The target is a bacterial NUDIX domain-containing protein from the Terrabacteria group, and the sequence shown may be just one domain of it.

Target sequence: MSRTEISEITVLCLISDGDKVLLQNRVKEDWKGYTLPGGHVEMGESFVDAVIREMKEETGLDIKNPRLAGVKQFPVRDGKYENGRYIVFLFKTCEFVGNVISSDEGQMEWVEKSKLSEFETVDDLEELLEVINNPELTEFQYLVEGDNWMVSVK

Starting binder, a 63-residue helical minibinder: MSAEEQIERYLEEAERLAKTEEDKEAVERIRRSFERLLEEGGDADDFLQLFFQAKRLLKRAKQ

Structure prediction before any mutation:
């Protein structure tokens, strides 16, 4: 049995400034919800280099000292490739220089941590943030049984 | 079954069952999102988010 599987590998970053976190408000009519900025790790690219590059591209900020805070992962049952895995390396930092800019994909907004429940977010963002912010947690996993996708945090 | 295949199945069934204008509009919106992701090359997480939306809509349309 092979010990390899096809994977999509991405990074996300929680950027904090005091009591605020930086979220992307997607502006496309057909895509709704606040989410963390991020993107794909390129072929052969360091994960740390990827998150620094993606934050520059998506937010305009030059982040410093991103720290790995956890992993999100789930199985991919796409007809495009059989039996794969989607992997998100979850980074955080409170160190950056520059000014936020918005991208074609959406407007970047500083949001107060205490007001996150007032925003319409992508599914399961609260659980994802719990993994990032709680040093006792490491993994956000979707457990899949048929068409039921259940969040498990470990 | 892939999330893409399930989205298509859920939208087809929801379209058949939708009774309110709200639900019909939601089917249309999710279908447009799905078509855009297919055209632009969305990733597996993007399709998973639409799958969650389509599943909720179908559940509502069945009520």
């Amino acid at each position: 049995m092979s010990r390899t599987e096809i994977s999509e590998i991405t990074v996300l970053c929680l950027i904090s400034d005091g009591d605020k976190v930086l979220l992307q408000n997607r502006v496309k009519e057909d895509w709704k919800g606040y989410t963390l900025p991020g993107g794909h790790v390129e072929m052969g690219e360091s994960f740390v280099d990827a998150v620094i590059r993606e934050m520059k591209e998506e937010t305009g900020l030059d982040i410093k000292n991103p720290r790995l805070a956890g992993v999100k992962q789930f199985p991919v049952r796409d007809g495009k490739y059989e039996n794969g895995r989607y992997i998100v390396f979850l980074f955080k930092t409170c160190e950056f220089v520059g000014n936020v800019i918005s991208s074609d994909e959406g407007q970047m907004e500083w949001v107060e941590k205490s007001k996150l429940s007032e925003f319409e977010t992508v599914d399961d963002l609260e659980e994802l943030l719990e993994v990032i912010n709680n040093p006792e947690l490491t993994e956000f996993q979707y457990l899949v049984e048929g068409d039921n996708w259940m969040v498990s945090v470990k | 079954m892939s999330a893409e295949e399930q989205i298509e199945r859920y939208l087809e069934e929801a379209e058949r069952l939708a009774k309110t204008e709200e639900d019909k509009e939601a089917v249309e919106r999710i279908r447009r999102s799905f078509e855009r992701l297919l055209e632009e090359g969305g990733d597996a997480d993007d399709f998973l988010q639409l799958f969650f939306q389509a599943k909720r809509l179908l559940k509502r349309a069945k009520q």

The target's site combines aromatic residues on strands (F74, Y86, Y142, W149) with loops rich in charged side chains. The binder's third helix lies across the aromatics, while its first two helices reach the loops. All structures and effects on binding here are a prediction model's presumably reasonable guesses, not measurements.

Each step mutates the best design so far, and a mutation is carried forward only where stated.

## Step 1: S2T

Problem: Binder S2, in the N-terminal loop, touches target D78. What does S2T do?

Solution: By the model, the design is about as likely to bind as before. Threonine adds a methyl group but meets the same target residue, and serine stays.

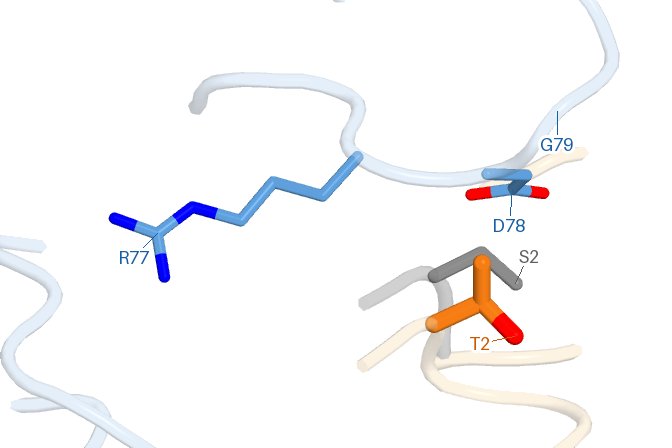
S2T near target R77 and D78, with the old side chain gray, the new one orange and target residues blue. Each close-up shows one of several predicted models, with close polar atoms joined by dashes; the text goes by what most predictions agree on, which may be fewer bonds.

## Step 2: L48Y

Problem: Binder L48, on helix 3, faces the aromatic patch. How does L48Y fare?

Solution: The design is less likely to bind, by the model. Leucine nestles against target F74, Y142 and W149, whereas the tyrosine variant cannot be placed reliably. Its larger, more polar side chain may not fit.

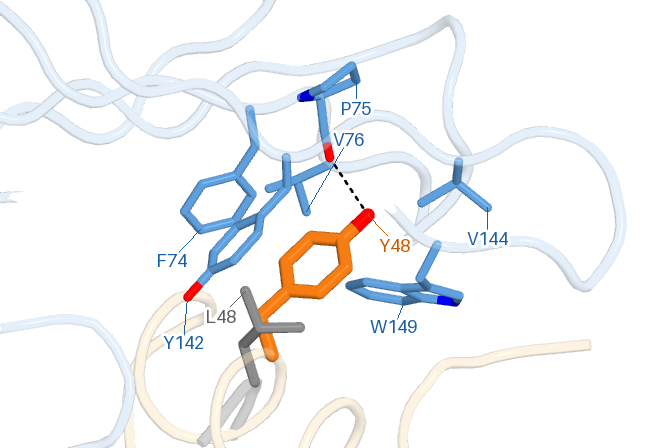
L48Y among target F74, Y142 and W149.

## Step 3: L48F

Problem: What about L48F, which offers the ring without the hydroxyl?

Solution: Binding is again less likely in the model. Leucine's aromatic contacts give way to an uncertain placement, suggesting that the trouble with both rings is size or shape.

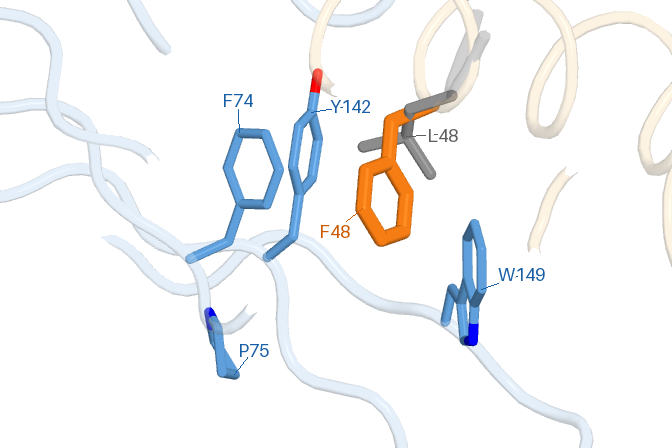
L48F beside target F74, Y142 and W149.

## Step 4: K55L

Problem: K55L removes a positive charge from helix 3. What follows?

Solution: The model finds the design less likely to bind. Lysine forms a salt bridge with target D147 and hydrogen bonds to that residue's backbone and to target N148. Leucine's side chain can do none of this, which may be why no dependable complex emerges.

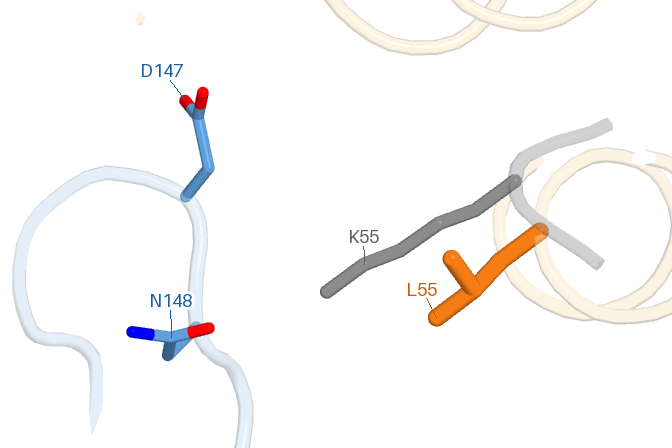
K55L near target D147 and N148.

## Step 5: F52W

Problem: How does F52W, a larger aromatic on helix 3, compare?

Solution: It is less likely to bind, by the model. Phenylalanine rests against target D123, Y142 and W149. With tryptophan the binder's position is uncertain, perhaps because the double ring crowds this space.

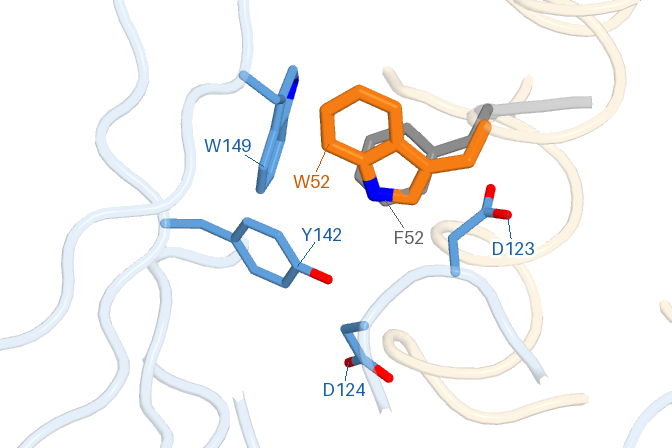
F52W among target D123, Y142 and W149.

## Step 6: A26E

Problem: A26E puts an acid on helix 2. What is the effect?

Solution: The model rates the design more likely to bind, and A26E is kept. Alanine has no consistent partner, while glutamate reaches target K32 in a salt bridge. Binder R29 also gains contacts with target D30 and K32, and binder R32 with target D30, so the new pair may steady helix 2 against this loop.

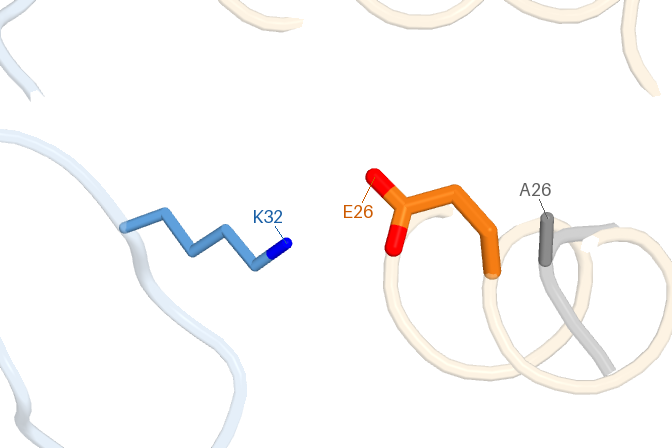
A26E beside target K32.

## Step 7: D46I

Problem: D46I trades an acid on helix 3 for a branched hydrocarbon. What happens?

Solution: Binding becomes less likely, by the model. Aspartate pairs with target R26 and touches target W31. Isoleucine touches target W31 and D30 but cannot pair, and the bridge from binder E26 to target K32 also disappears. New contacts elsewhere apparently do not compensate.

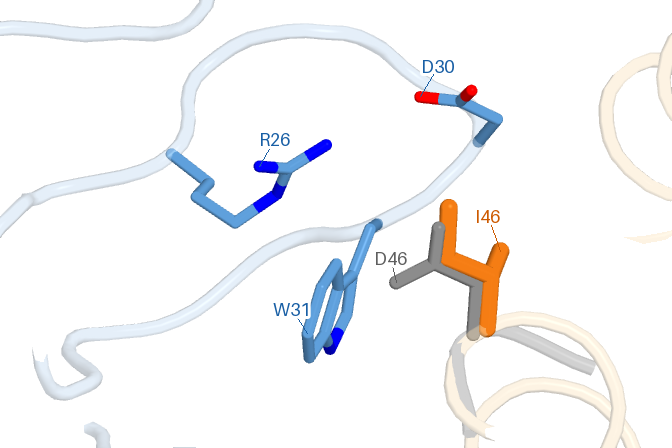
D46I near target R26, D30 and W31.

## Step 8: F52Y

Problem: What does F52Y do by adding a hydroxyl to this helix 3 ring?

Solution: It makes the design far less likely to bind, by the model. Phenylalanine's fit against target D123, Y142 and W149 is replaced by no reliable arrangement. As with tryptophan, room may be lacking, and burying a hydroxyl could add to the cost.

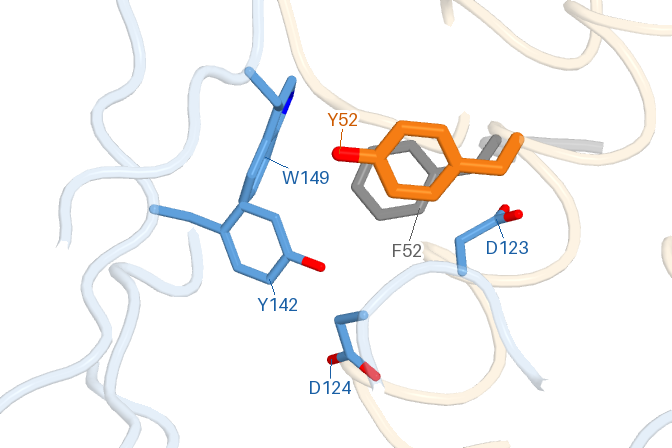
F52Y among target D123, Y142 and W149.

## Step 9: D43T

Problem: Binder D43 sits in the loop before helix 3. How does D43T fare?

Solution: By the model, the design is more likely to bind, so D43T joins A26E. Aspartate touches target H40 and hydrogen bonds to target Y86, but lies near the target's negative E8. Threonine rests on Y86, and the backbone of binder A44 gains a hydrogen bond to E8. Relief of charge repulsion probably helps.

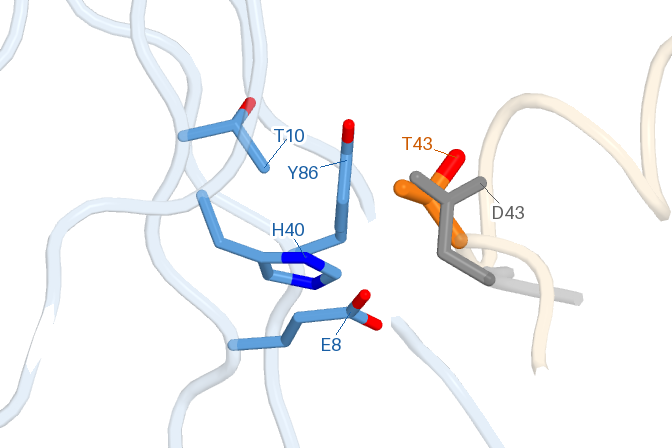
D43T near target E8, H40 and Y86.

## Step 10: S2T

Problem: With A26E + D43T in place, what does S2T do?

Solution: Now the model finds binding more likely, and S2T is kept. The residue shifts from target D78 to target V76 and R77. Binder M1 gains a backbone hydrogen bond with D78, and binder E5 a salt bridge with R77. The contrast with step 1 suggests that a mutation's value can depend on the rest of the binder.

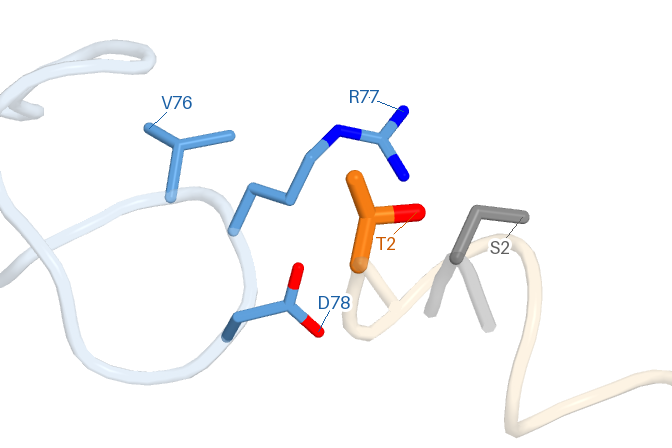
S2T beside target V76, R77 and D78.

## Step 11: S33A

Problem: S33A removes a hydroxyl from helix 2. What results?

Solution: The modelled likelihood of binding is about the same, and serine stays. Both side chains touch target D30, so the hydroxyl seems dispensable.

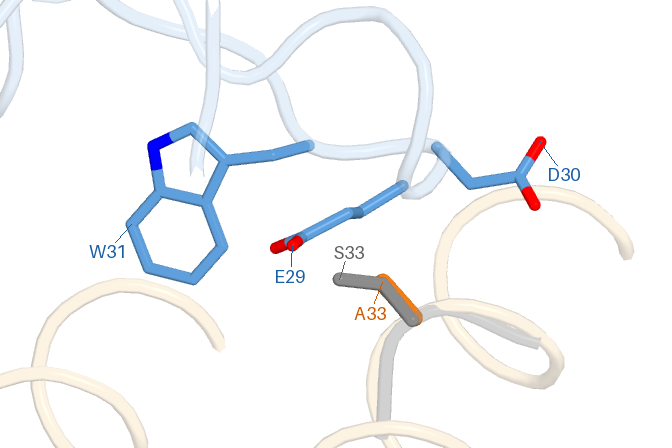
S33A near target E29, D30 and W31.

## Step 12: F51Q

Problem: F51Q swaps a ring on helix 3 for a polar amide. How does it compare?

Solution: It is about equally likely to bind, by the model, and is not kept. Phenylalanine lies against target D147 and W149, while glutamine only grazes W149. The ring's contacts appear not to be essential.

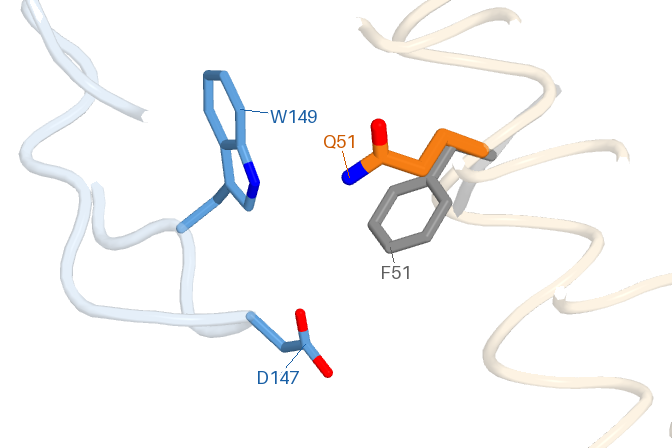
F51Q beside target D147 and W149.

## Step 13: L50M

Problem: What comes of L50M, a more flexible side chain on helix 3?

Solution: The design is less likely to bind, by the model. Both residues touch target W31, so local contacts do not explain it. Farther away, binder M1 loses its hydrogen bonds to target D78, which may contribute.

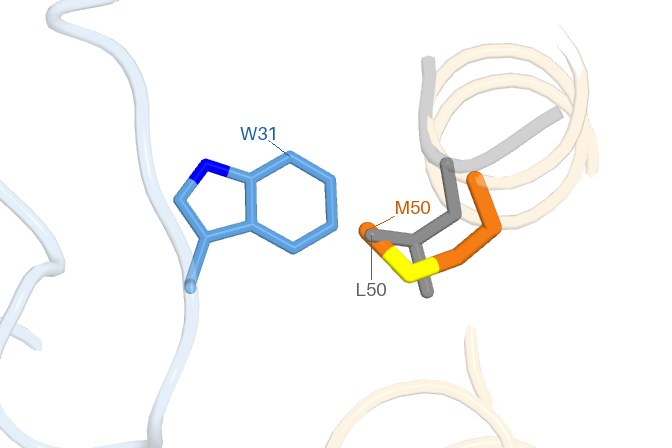
L50M beside target W31.

## Step 14: T43S

Problem: T43S removes a methyl group from the loop before helix 3. What follows?

Solution: The model judges binding less likely. In the best design so far, threonine touches target H40 and Y86, while serine reaches only Y86. This position seems to reward some bulk as well as neutrality.

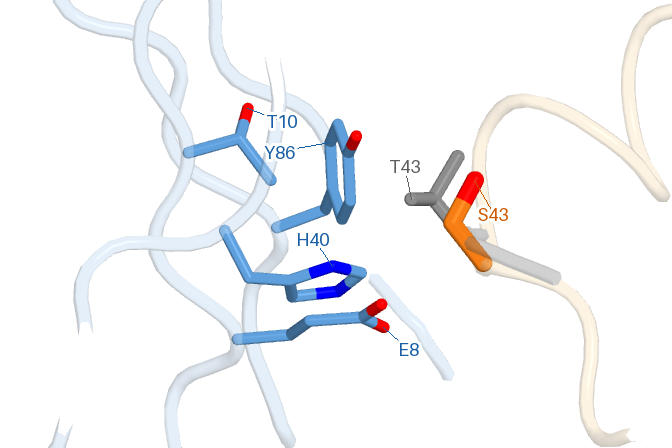
T43S near target E8, H40 and Y86.

## Step 15: F51M

Problem: How does F51M, a nonpolar replacement on helix 3, fare?

Solution: It is less likely to bind in the model. Methionine keeps the contact with target W149 but not D147, and hydrogen bonds from binder Y10 to target D147 and binder K55 to target N148 vanish. Since glutamine is tolerated with less direct contact, these indirect losses may be the cause.

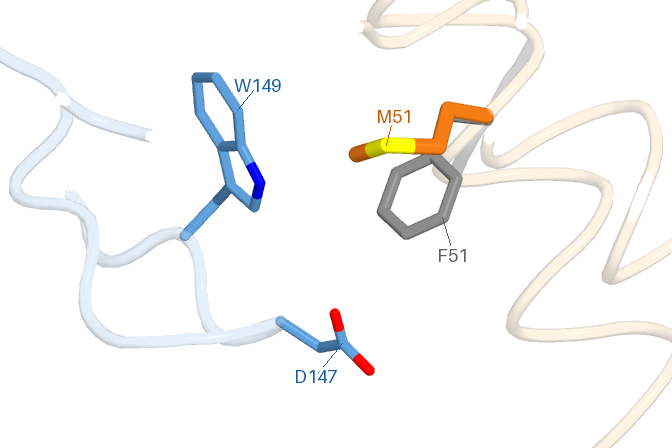
F51M beside target D147 and W149.

## Step 16: D45M

Problem: Binder D45, early in helix 3, lies against target F74 and Y86. What does D45M do?

Solution: Binding becomes far less likely, by the model. Methionine keeps the aromatic contacts but loses the salt bridge to target K72, and binder A44 loses its hydrogen bond to target E8. Despite its aromatic neighbours, this spot seems to need a negative charge.

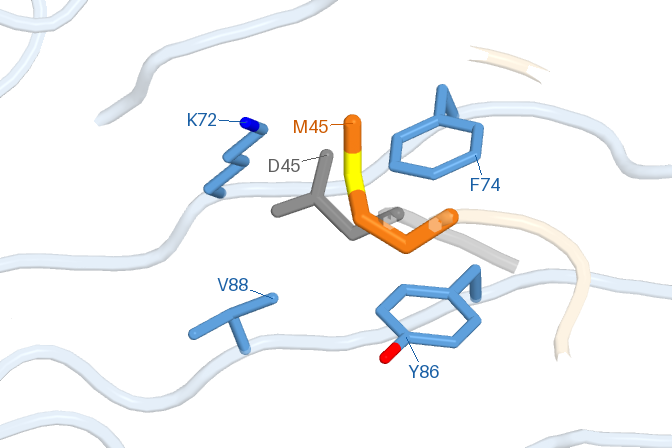
D45M among target K72, F74 and Y86.

## Step 17: R29E

Problem: Binder R29, on helix 2, sits near the target's positive K32. What happens when R29E reverses its charge?

Solution: The model makes the design far less likely to bind. Arginine lies along target D30 and K32 and hydrogen bonds to the D30 backbone. Glutamate finds no lasting partner, and binder E5, E26 and R32 lose their salt bridges. Arginine's contacts apparently outweigh the repulsion.

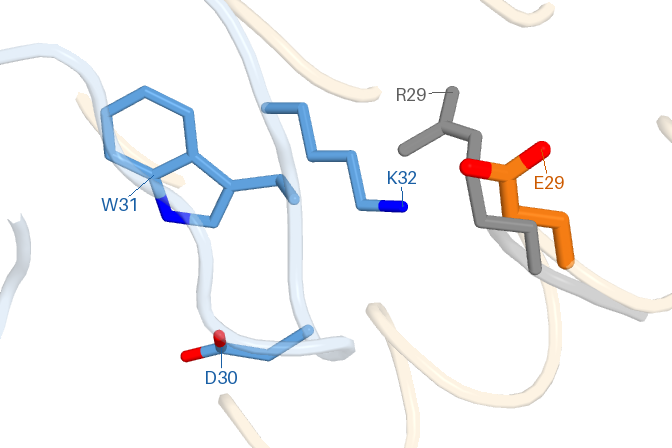
R29E near target D30, W31 and K32.

## Step 18: L37M

Problem: What is the effect of L37M on helix 2?

Solution: By the model, binding is less likely. Methionine makes fuller contact with target W31, which leucine only brushes, but binder M1 loses a backbone hydrogen bond with target D78 and binder E5 its bridge to target R77. These distant losses may outweigh the local gain.

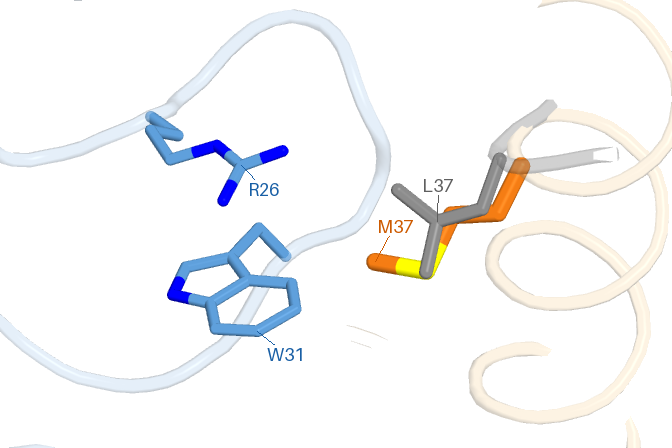
L37M near target R26 and W31.

## Step 19: E26Q

Problem: E26Q replaces an acid on helix 2 with an amide of similar size. What results?

Solution: The design is far less likely to bind, by the model. The salt bridge to target K32 goes, glutamine makes no stable contact, and binder Q53 loses its hydrogen bond to the K32 backbone. Together with step 6, this suggests that length without charge is not enough.

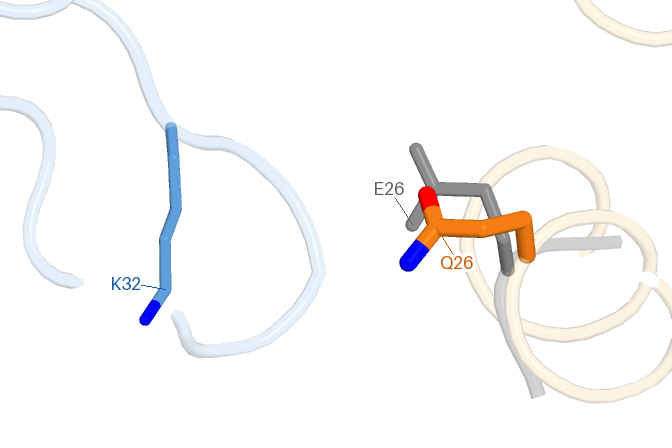
E26Q beside target K32.

## What this target wants

The best design overall carries S2T + A26E + D43T. By the model, it is far more likely to bind than the start, and its interface is predicted with confidence.

Final sequence: MTAEEQIERYLEEAERLAKTEEDKEEVERIRRSFERLLEEGGTADDFLQLFFQAKRLLKRAKQ

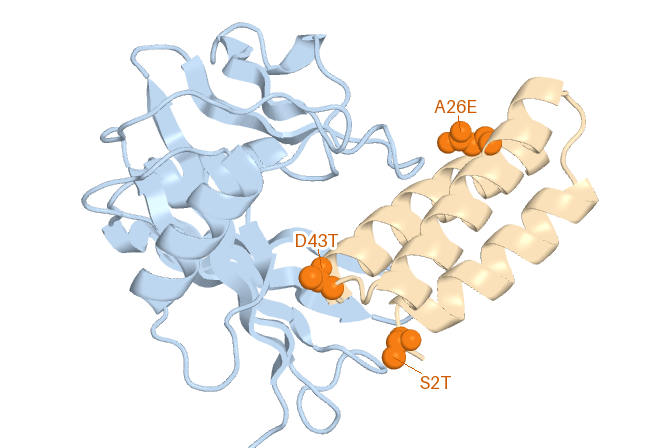
The final complex, with the target pale blue, the binder pale orange and the side chains of S2T + A26E + D43T as orange spheres.

The predictions favor a closely fitted core on binder helix 3, with L48 and F52 against target Y142 and W149. Around it, they favor acids at binder positions 45 and 46 for target K72 and R26, and lysine at 55 for target D147 and N148. On helix 2, binder E26 and R29 hold the target loop from D30 to K32. Threonine suits binder position 43, near target E8, and also position 2 once A26E + D43T are present.

Binder position 33 tolerates alanine, and 51 tolerates glutamine. The predictions argue against bulkier side chains at binder positions 48 and 52, removing or reversing the charges at 26, 29, 45, 46 and 55, aspartate or serine at 43, and methionine at 37, 50 or 51.